The starting design is a nanobody against the addiction module toxin RelE from Methanobrevibacter. Its CDR1 and neighboring framework lie along a target strand, CDR2 rests against helices, and CDR3 reaches across to further strands and loops.

Target sequence: MKKYKIQIIRKYKNYLDDLKKSNLSLQNQLCDKIKEIQKNPYKSKFKTIKNTDGCRRARSGDYRIIYFVERETIFITKIDLRKNIYKSNSNVKNFNNNIT

Starting design: EVQLVESGGGVVQPGGSLRLSCAASGFTFGDDNTYWYRQAAGIERELIASITVIGLIDYVDSVKGRFTISRDNSENTMYLQMNSLRAEDTGLYYCAKETILDSDFPPRSALLDTVWGQGTLVTVSS

Predicted complex (target, then binder):
């Protein structure tokens, strides 16, 4: 069974650290999803994102976790809150529209 | 300067236990991904256990259930508790740390800095 390392952008590591203090249940939920990604990052429910050079997304409640796989390492590049709701109210930086 | 110093290796009988320590200076455990590797003679280093910056722990299948990785951030030390040791566990054991990303864009070709300790020898023999 292939084992994957985990990498994460520091600002999202910091976000999860803050959740540990303010909302442990949510912190556990997001970390459990990252564990699921680590076990098999290519599950069909983890969809590829067009125009992102192979980024994928996983959903966890109202959150999405954006990652890509390179050199047997999973790079967690974004943890994103309620993007679909925010999209309905503004076109803030079309960068997010390309991730869906 | 970042330094990692392993200790606790030795000679032990099959079925025995050892506890390895990795003392860090120049960084704090919890700020980067940290690992235990081992190397038997004539073989490439093998990743055997990890703690990520977000506290996720993983093991290679051959040690799962027998080895436990942990850390004590107040003493800035990482540990590997090794139980039910076998002859094939003999080797040089290294701790390592690997930086995490600071960039907001995906670094397909990025090389991550890894710092290694000097290793501590574990010999399992009857």
């Amino acid at each position: 069974m292939k084992k994957y390392k985990i990498q994460i952008i520091r600002k999202y590591k910091n976000y999860l650290d803050d959740l540990k203090k303010s909302n442990l249940s949510l912190q556990n939920q997001l970390c459990d999803k990252i564990k699921e990604i680590q076990k098999n990052p290519y599950k069909s429910k983890f969809k590829t994102i067009k125009n992102t050079d192979g980024c994928r997304r996983a959903r966890s409640g109202d959150y999405r976790i954006i990652y890509f796989v390179e050199r047997e390492t999973i790079f967690i590049t974004k943890i994103d809150l309620r993007k679909n709701i925010y999209k309905s109210n503004s076109n803030v930086k079309n960068f997010n529209n390309n991730i869906t | 300067e970042v330094q990692l110093v392993e200790s606790g290796g030795g000679v032990v009988q099959p079925g025995g236990s050892l506890r390895l320590s990795c003392a860090a200076s120049g960084f704090t455990f919890g700020d980067d991904n940290t690992y235990w590797y081992r190397q038997a003679a004539g073989i490439e280093r093998e990743l055997i256990a990890s703690i990520t910056v977000i506290g996720l722990i993983d093991y290679v299948d051959s040690v799962k259930g027998r080895f436990t990785i942990s850390r004590d951030n107040s003493e800035n030390t990482m540990y590997l508790q090794m139980n039910s040791l076998r002859a094939e566990d003999t080797g040089l054991y290294y701790c390592a740390k690997e930086t995490i990303l600071d960039s907001d864009f995906p670094p397909r070709s990025a090389l991550l800095d890894t710092v290694w300790g000097q290793g501590t020898l574990v010999t399992v023999s009857s």

Residues are numbered sequentially along each chain, without an antibody numbering scheme. The structures and their effects on binding are all computed, and none has been tested by experiment.

The first step makes the CDR3 changes S109G and L112V. Binder S109 grazes target R71, while L112 packs against target Q7. In this variant, the predicted bond with the target is far weaker than in the starting design, which remains the running best. No reliable pose emerges. Glycine may loosen the loop, or valine may fall short of Q7.

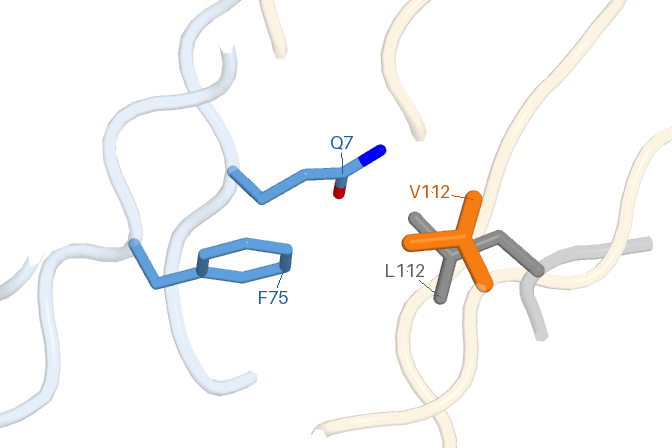
L112V near target Q7 and F75, with the old side chain gray, the new one orange and target residues blue. Each close-up shows one of several predicted models, with close polar atoms joined by dashes; the text counts only contacts that most of the models share.

Next come I54M, I100L and A110S. In CDR2, I54 nestles among target I8, K13, L16 and I34. In CDR3, I100 lies against target R10 and K13, and the A110 backbone hydrogen-bonds to target R71. The variant's predicted affinity sinks far below the running best. Its placement is uncertain, though closely fitted sites may reject even similar side chains of another shape.

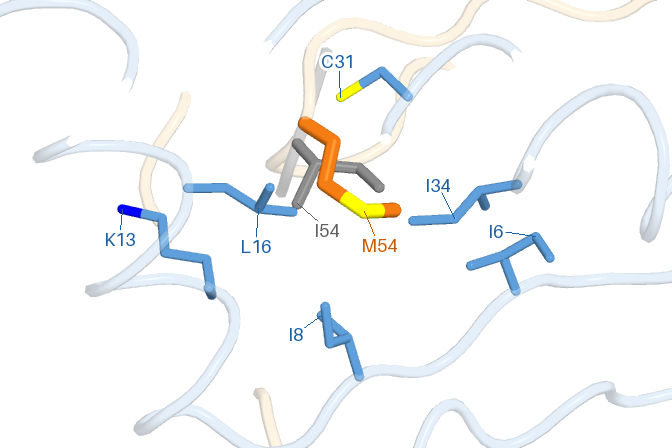
I54M among target I8, K13, L16 and I34.

S103L and P106I put larger hydrophobic side chains into CDR3, where S103 only brushes target I9 and P106 has no lasting contact. Under these changes, the interface is expected to become much weaker. No dependable pose results, and the old contacts do not explain why; perhaps the loop changes shape.

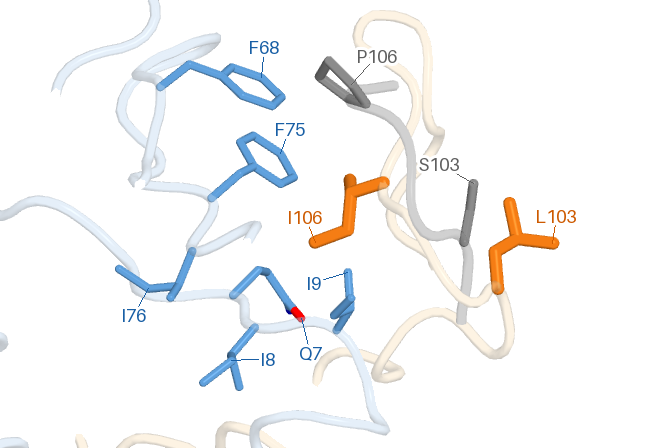
P106I and S103L near target I9, F68 and F75.

D102L and R108P remove charges from CDR3. D102 forms a salt bridge with target R10. R108 forms one with target D53, lies against target F68 and hydrogen-bonds to target T52, D53 and R71. The pair leaves the binder's modeled hold far looser than the running best. The binder has no clear placement, plausibly because neither replacement can pair with a charge and proline also restricts the backbone.

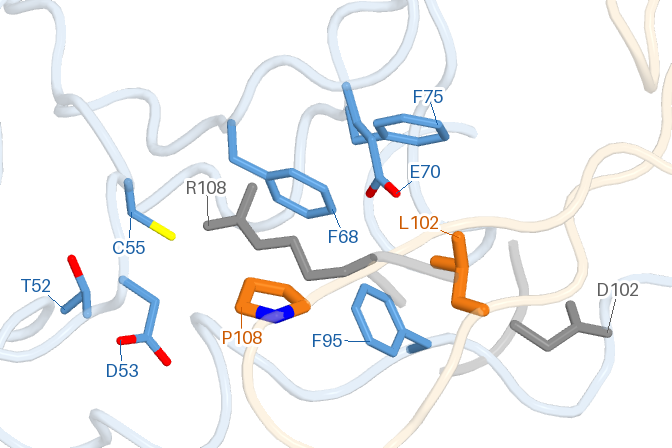
R108P and D102L, with target T52, D53, F68 and E70.

The next step combines N33Y, D58T and I100L. Binder N33 hydrogen-bonds to the target I6 backbone, D58 pairs with target K3, and I100 touches target R10 and K13. In this variant, the computed bond is much weaker than in the running best. The pose is unresolved. Tyrosine may be too bulky to replace asparagine beside the strand, but its effect is not isolated.

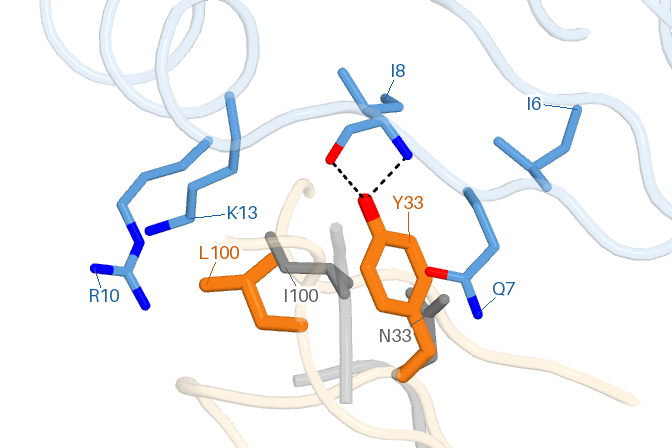
N33Y and I100L beside target I6, Q7, R10 and K13.

I54W, L56E and S103Y follow. Binder I54 occupies the patch around target L16 and I34, L56 leans on target I34 and K35, and S103 skims target I9. Predicted affinity falls far below the running best, and no convincing pose appears. Tryptophan could crowd the patch, while glutamate would bring a charge against nonpolar I34.

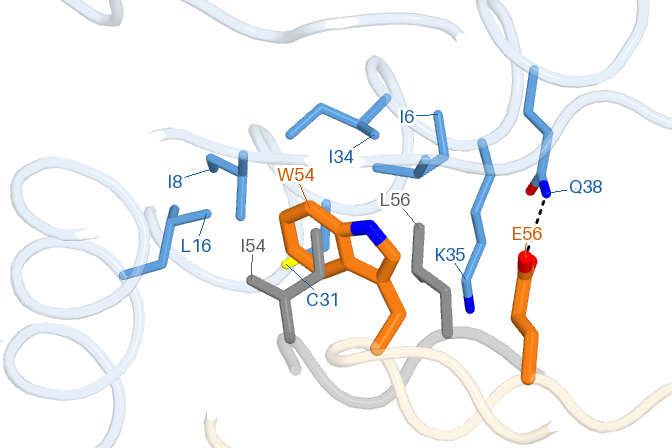
I54W and L56E near target I8, L16, I34 and K35.

Another step pairs L56I with L101P. Binder L56 touches target I34 and K35, while L101 packs against target F75 and shares a backbone hydrogen bond with target R10. Under these changes, the interface is predicted to become stronger, and both are carried forward. I56 keeps its neighbors and adds target I6. P101 gives up F75 but retains the backbone bond. Nearby, binder D102 gains backbone bonds to target R10 and K11, and binder F105 meets target Q7. Isoleucine's branching may fit better, or proline may hold CDR3 in a useful shape; their contributions cannot be separated.

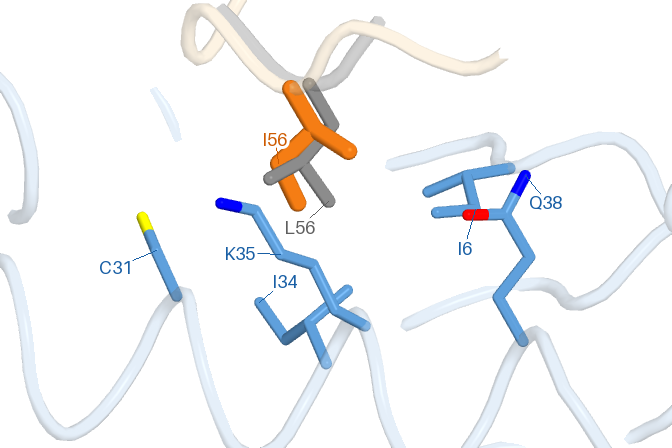
L56I beside target I6, I34 and K35.

D58Y is tried alone. In the new running best, D58 of CDR2 rests against target Q38 and hydrogen-bonds to it. The change leaves the predicted hold far looser. No trustworthy pose remains, suggesting that an aromatic ring fits poorly where a short polar group meets the glutamine.

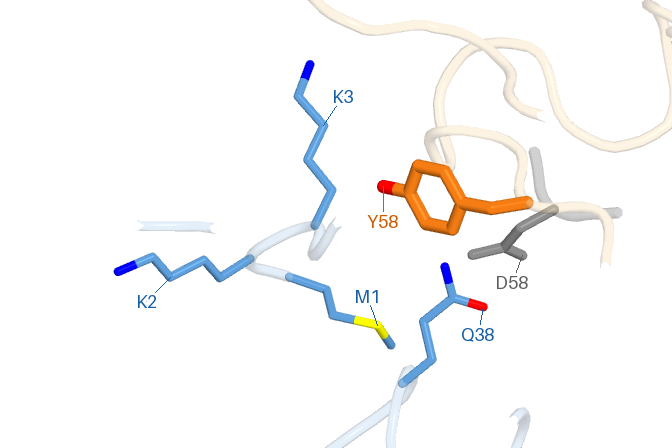
D58Y near target M1, K3 and Q38.

I56Y and R108Y introduce tyrosines into CDR2 and CDR3. I56 touches target I6, I34 and K35, and R108 engages target D53, F68 and R71. In this variant, the modeled bond is far weaker than in the running best. New contacts cannot be assigned, but crowding at position 56 and loss of the D53 salt bridge are both plausible causes.

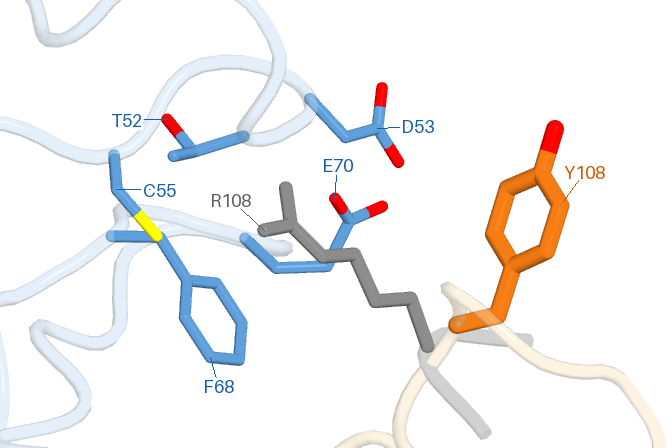
R108Y laid onto the earlier design's pose, with target D53, F68 and E70.

The following step makes I54D, F105V and A110W. Binder I54 touches target K13, L16 and I34; F105 spreads over a target surface including I9, F68, F75 and T77; and the A110 backbone bonds to target R71. Expected affinity drops far below the running best, with no settled pose. Burying aspartate, removing the phenyl ring or wedging in tryptophan could each be responsible.

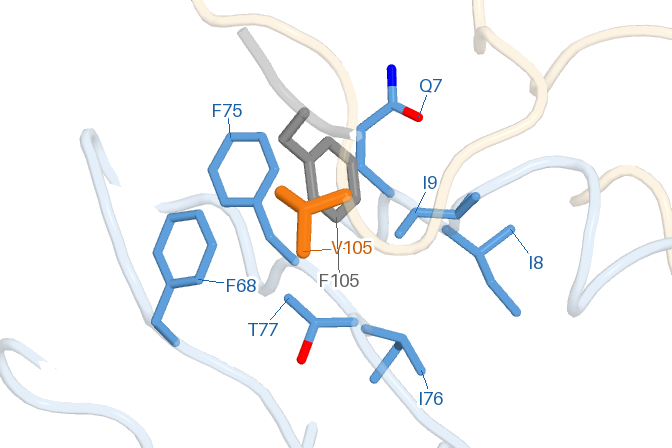
F105V laid onto the earlier design's pose, with target I9, F68, F75 and T77.

Y35M, Y59R and R108H come together. Binder Y35 lies against target K5, Y59 has no regular partner, and R108 pairs with target D53. Under these changes, the computed interface becomes much weaker. None of the new residues holds a steady contact. Binder G30 gains a backbone bond to target K13, but I54 loses that lysine, I56 loses target I6, and D102 loses its backbone bond to target R10. Histidine, shorter and mostly neutral, probably cannot replace arginine, and methionine may lack the flat face that suits K5.

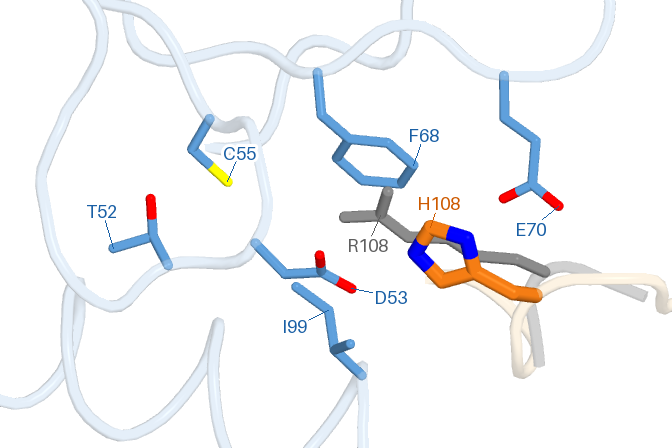
R108H near target D53, F68 and E70.

D31Y, D32N and E98R replace acidic binder residues. D31 bonds through its backbone to target R10, D32 forms a salt bridge with that arginine, and E98 pairs with target K5 while hydrogen-bonding to target Q7. Together they leave the predicted hold much looser than the running best. The pose is uncertain. Removing negative charge and adding a positive one likely suits this basic stretch poorly.

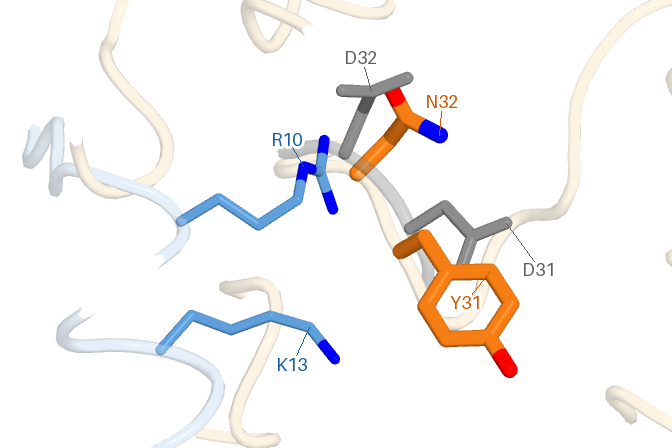
D31Y and D32N laid onto the earlier design's pose, with target R10 and K13.

R108W alters only the binder arginine that meets target D53, F68 and R71. In this variant, the predicted bond is far weaker than in the running best, and the binder cannot be placed reliably. Tryptophan offers packing surface but no charge, so arginine's salt bridge and flexible reach probably matter here.

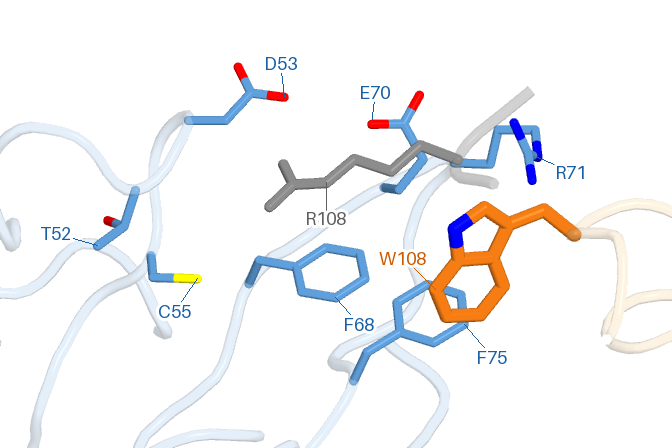
R108W laid onto the earlier design's pose, with target D53, F68 and R71.

P101V and A110P remove a proline from CDR3 and add one elsewhere. The old residues make backbone hydrogen bonds, P101 to target R10 and A110 to target R71. The variant's computed affinity sinks far below the running best. No firm pose is found. Because proline restricts backbone angles and lacks an amide hydrogen, either change might disturb the loop.

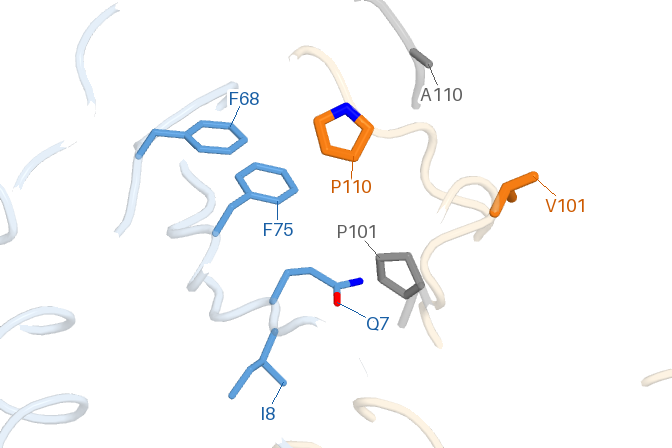
A110P and P101V laid onto the earlier design's pose, with target Q7, I8, F68 and F75.

Next are S50M, I100E and D102E. Binder S50 has no stable contact, I100 packs along target R10 and K13, and D102 pairs with R10 while making backbone bonds to target R10 and K11. Under these changes, the interface is expected to become far weaker. The pose is undetermined. Even beside basic residues, glutamate may substitute poorly for isoleucine's packing or aspartate's shorter reach.

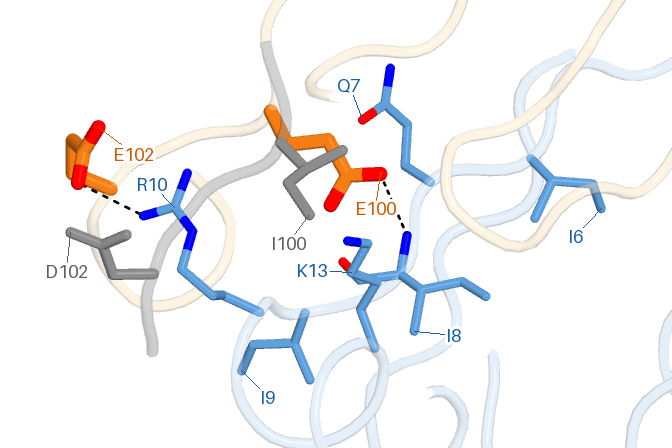
I100E and D102E beside target I9, R10 and K13.

Y35D places an acid in CDR1, where tyrosine rests against target K5. It leaves the modeled hold far looser than the running best. D35 scarcely reaches the lysine. Binder E98 now packs against K5 but loses its bond to target Q7, and CDR2 loses packing on target I6 and K13. New contacts from binder G30 and P101 apparently do not compensate. This position seems to need a broad surface against the lysine more than an opposite charge.

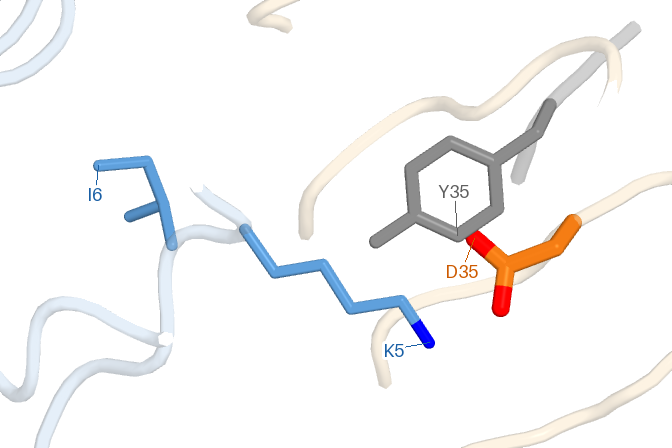
Y35D beside target K5 and I6.

D32Y, D102L and S109T are then combined. Binder D32 and D102 both form salt bridges with target R10, while S109 lightly touches target R71. In this variant, the computed bond is much weaker than in the running best. No credible pose emerges, possibly because R10 loses these acidic partners together.

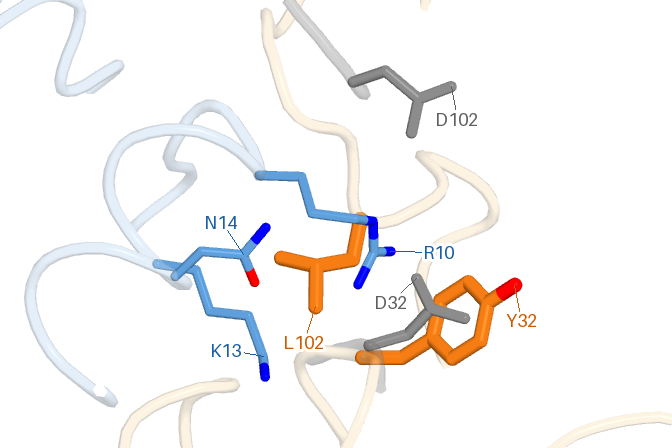
D102L and D32Y laid onto the earlier design's pose, with target R10, K13 and N14.

A110I enlarges a CDR3 residue whose backbone hydrogen-bonds to target R71. The variant's predicted affinity rises above the running best, and the change is kept. I110 preserves that bond and adds packing against target F75. Binder P106 gains target I9 and F68, and binder T52 replaces I56 against target I6, although D102 loses its backbone bonds to target R10 and K11. The gain belongs to this one change, probably because isoleucine reaches an aromatic surface that alanine cannot.

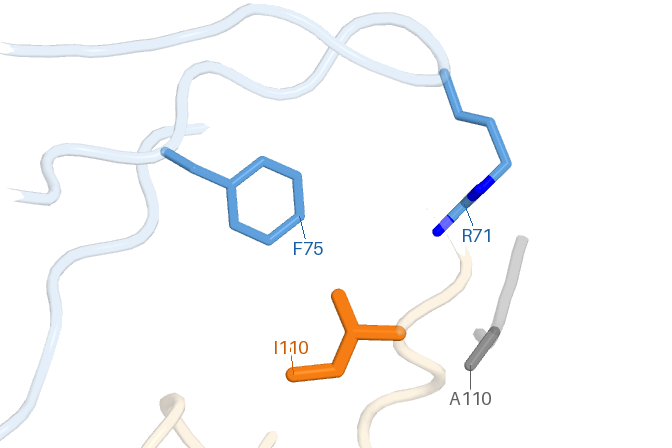
A110I beside target R71 and F75.

D58T, P106V and L111R follow. Binder D58 now touches target M1 and hydrogen-bonds to target Q38, P106 sits on target I9, F68 and T77, and L111 has no persistent contact. Under these changes, the interface is predicted to become stronger, making this the running best. T58 keeps the Q38 bond and V106 keeps proline's packing partners. Binder D104 gains a salt bridge with target K11, and I56 regains target I6. R111 lies near the like-charged target R71, which does not explain a gain. A small loop adjustment may help, but no single change can be credited.

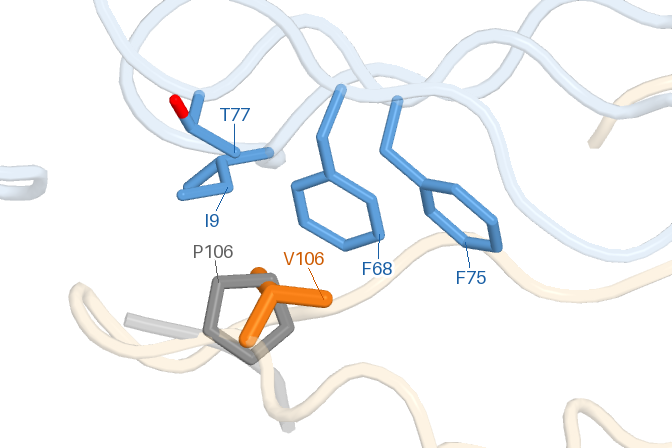
P106V against target I9, F68, F75 and T77.

The overall best design carries L56I, D58T, L101P, P106V, A110I and L111R, and is predicted to bind far better than the start.

Final design: EVQLVESGGGVVQPGGSLRLSCAASGFTFGDDNTYWYRQAAGIERELIASITVIGIITYVDSVKGRFTISRDNSENTMYLQMNSLRAEDTGLYYCAKETIPDSDFVPRSIRLDTVWGQGTLVTVSS

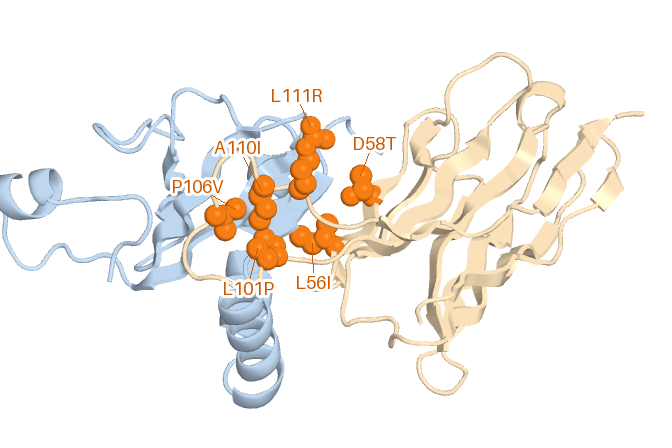
The whole final complex, with the target pale blue, the binder pale orange and side chains that differ from the start as orange spheres.

Against this target, the predictions favor acidic binder residues facing the basic stretch: E98 at target K5, D32 and D102 at target R10, and D104 at target K11. They favor arginine at binder position 108, which pairs with target D53 and E70 in the final design. Hydrogen bonds from binder N33 and the backbones of T99 and P101 run along target I6, Q7 and R10. Binder position 35 suits tyrosine against target K5, and position 58 suits a small polar side chain beside target Q38.

For packing, the predictions favor branched aliphatic residues: binder I54 and I56 around target I34, I100 along target R10 and K13, V106 on target I9, F68 and T77, and I110 on target F75. The clearest things to avoid, each tested alone, are aspartate at binder position 35, tyrosine at 58 and tryptophan at 108. Combined changes also argue, less directly, against charged or aromatic residues at 54 and 56, and against stripping away the acids that meet target R10.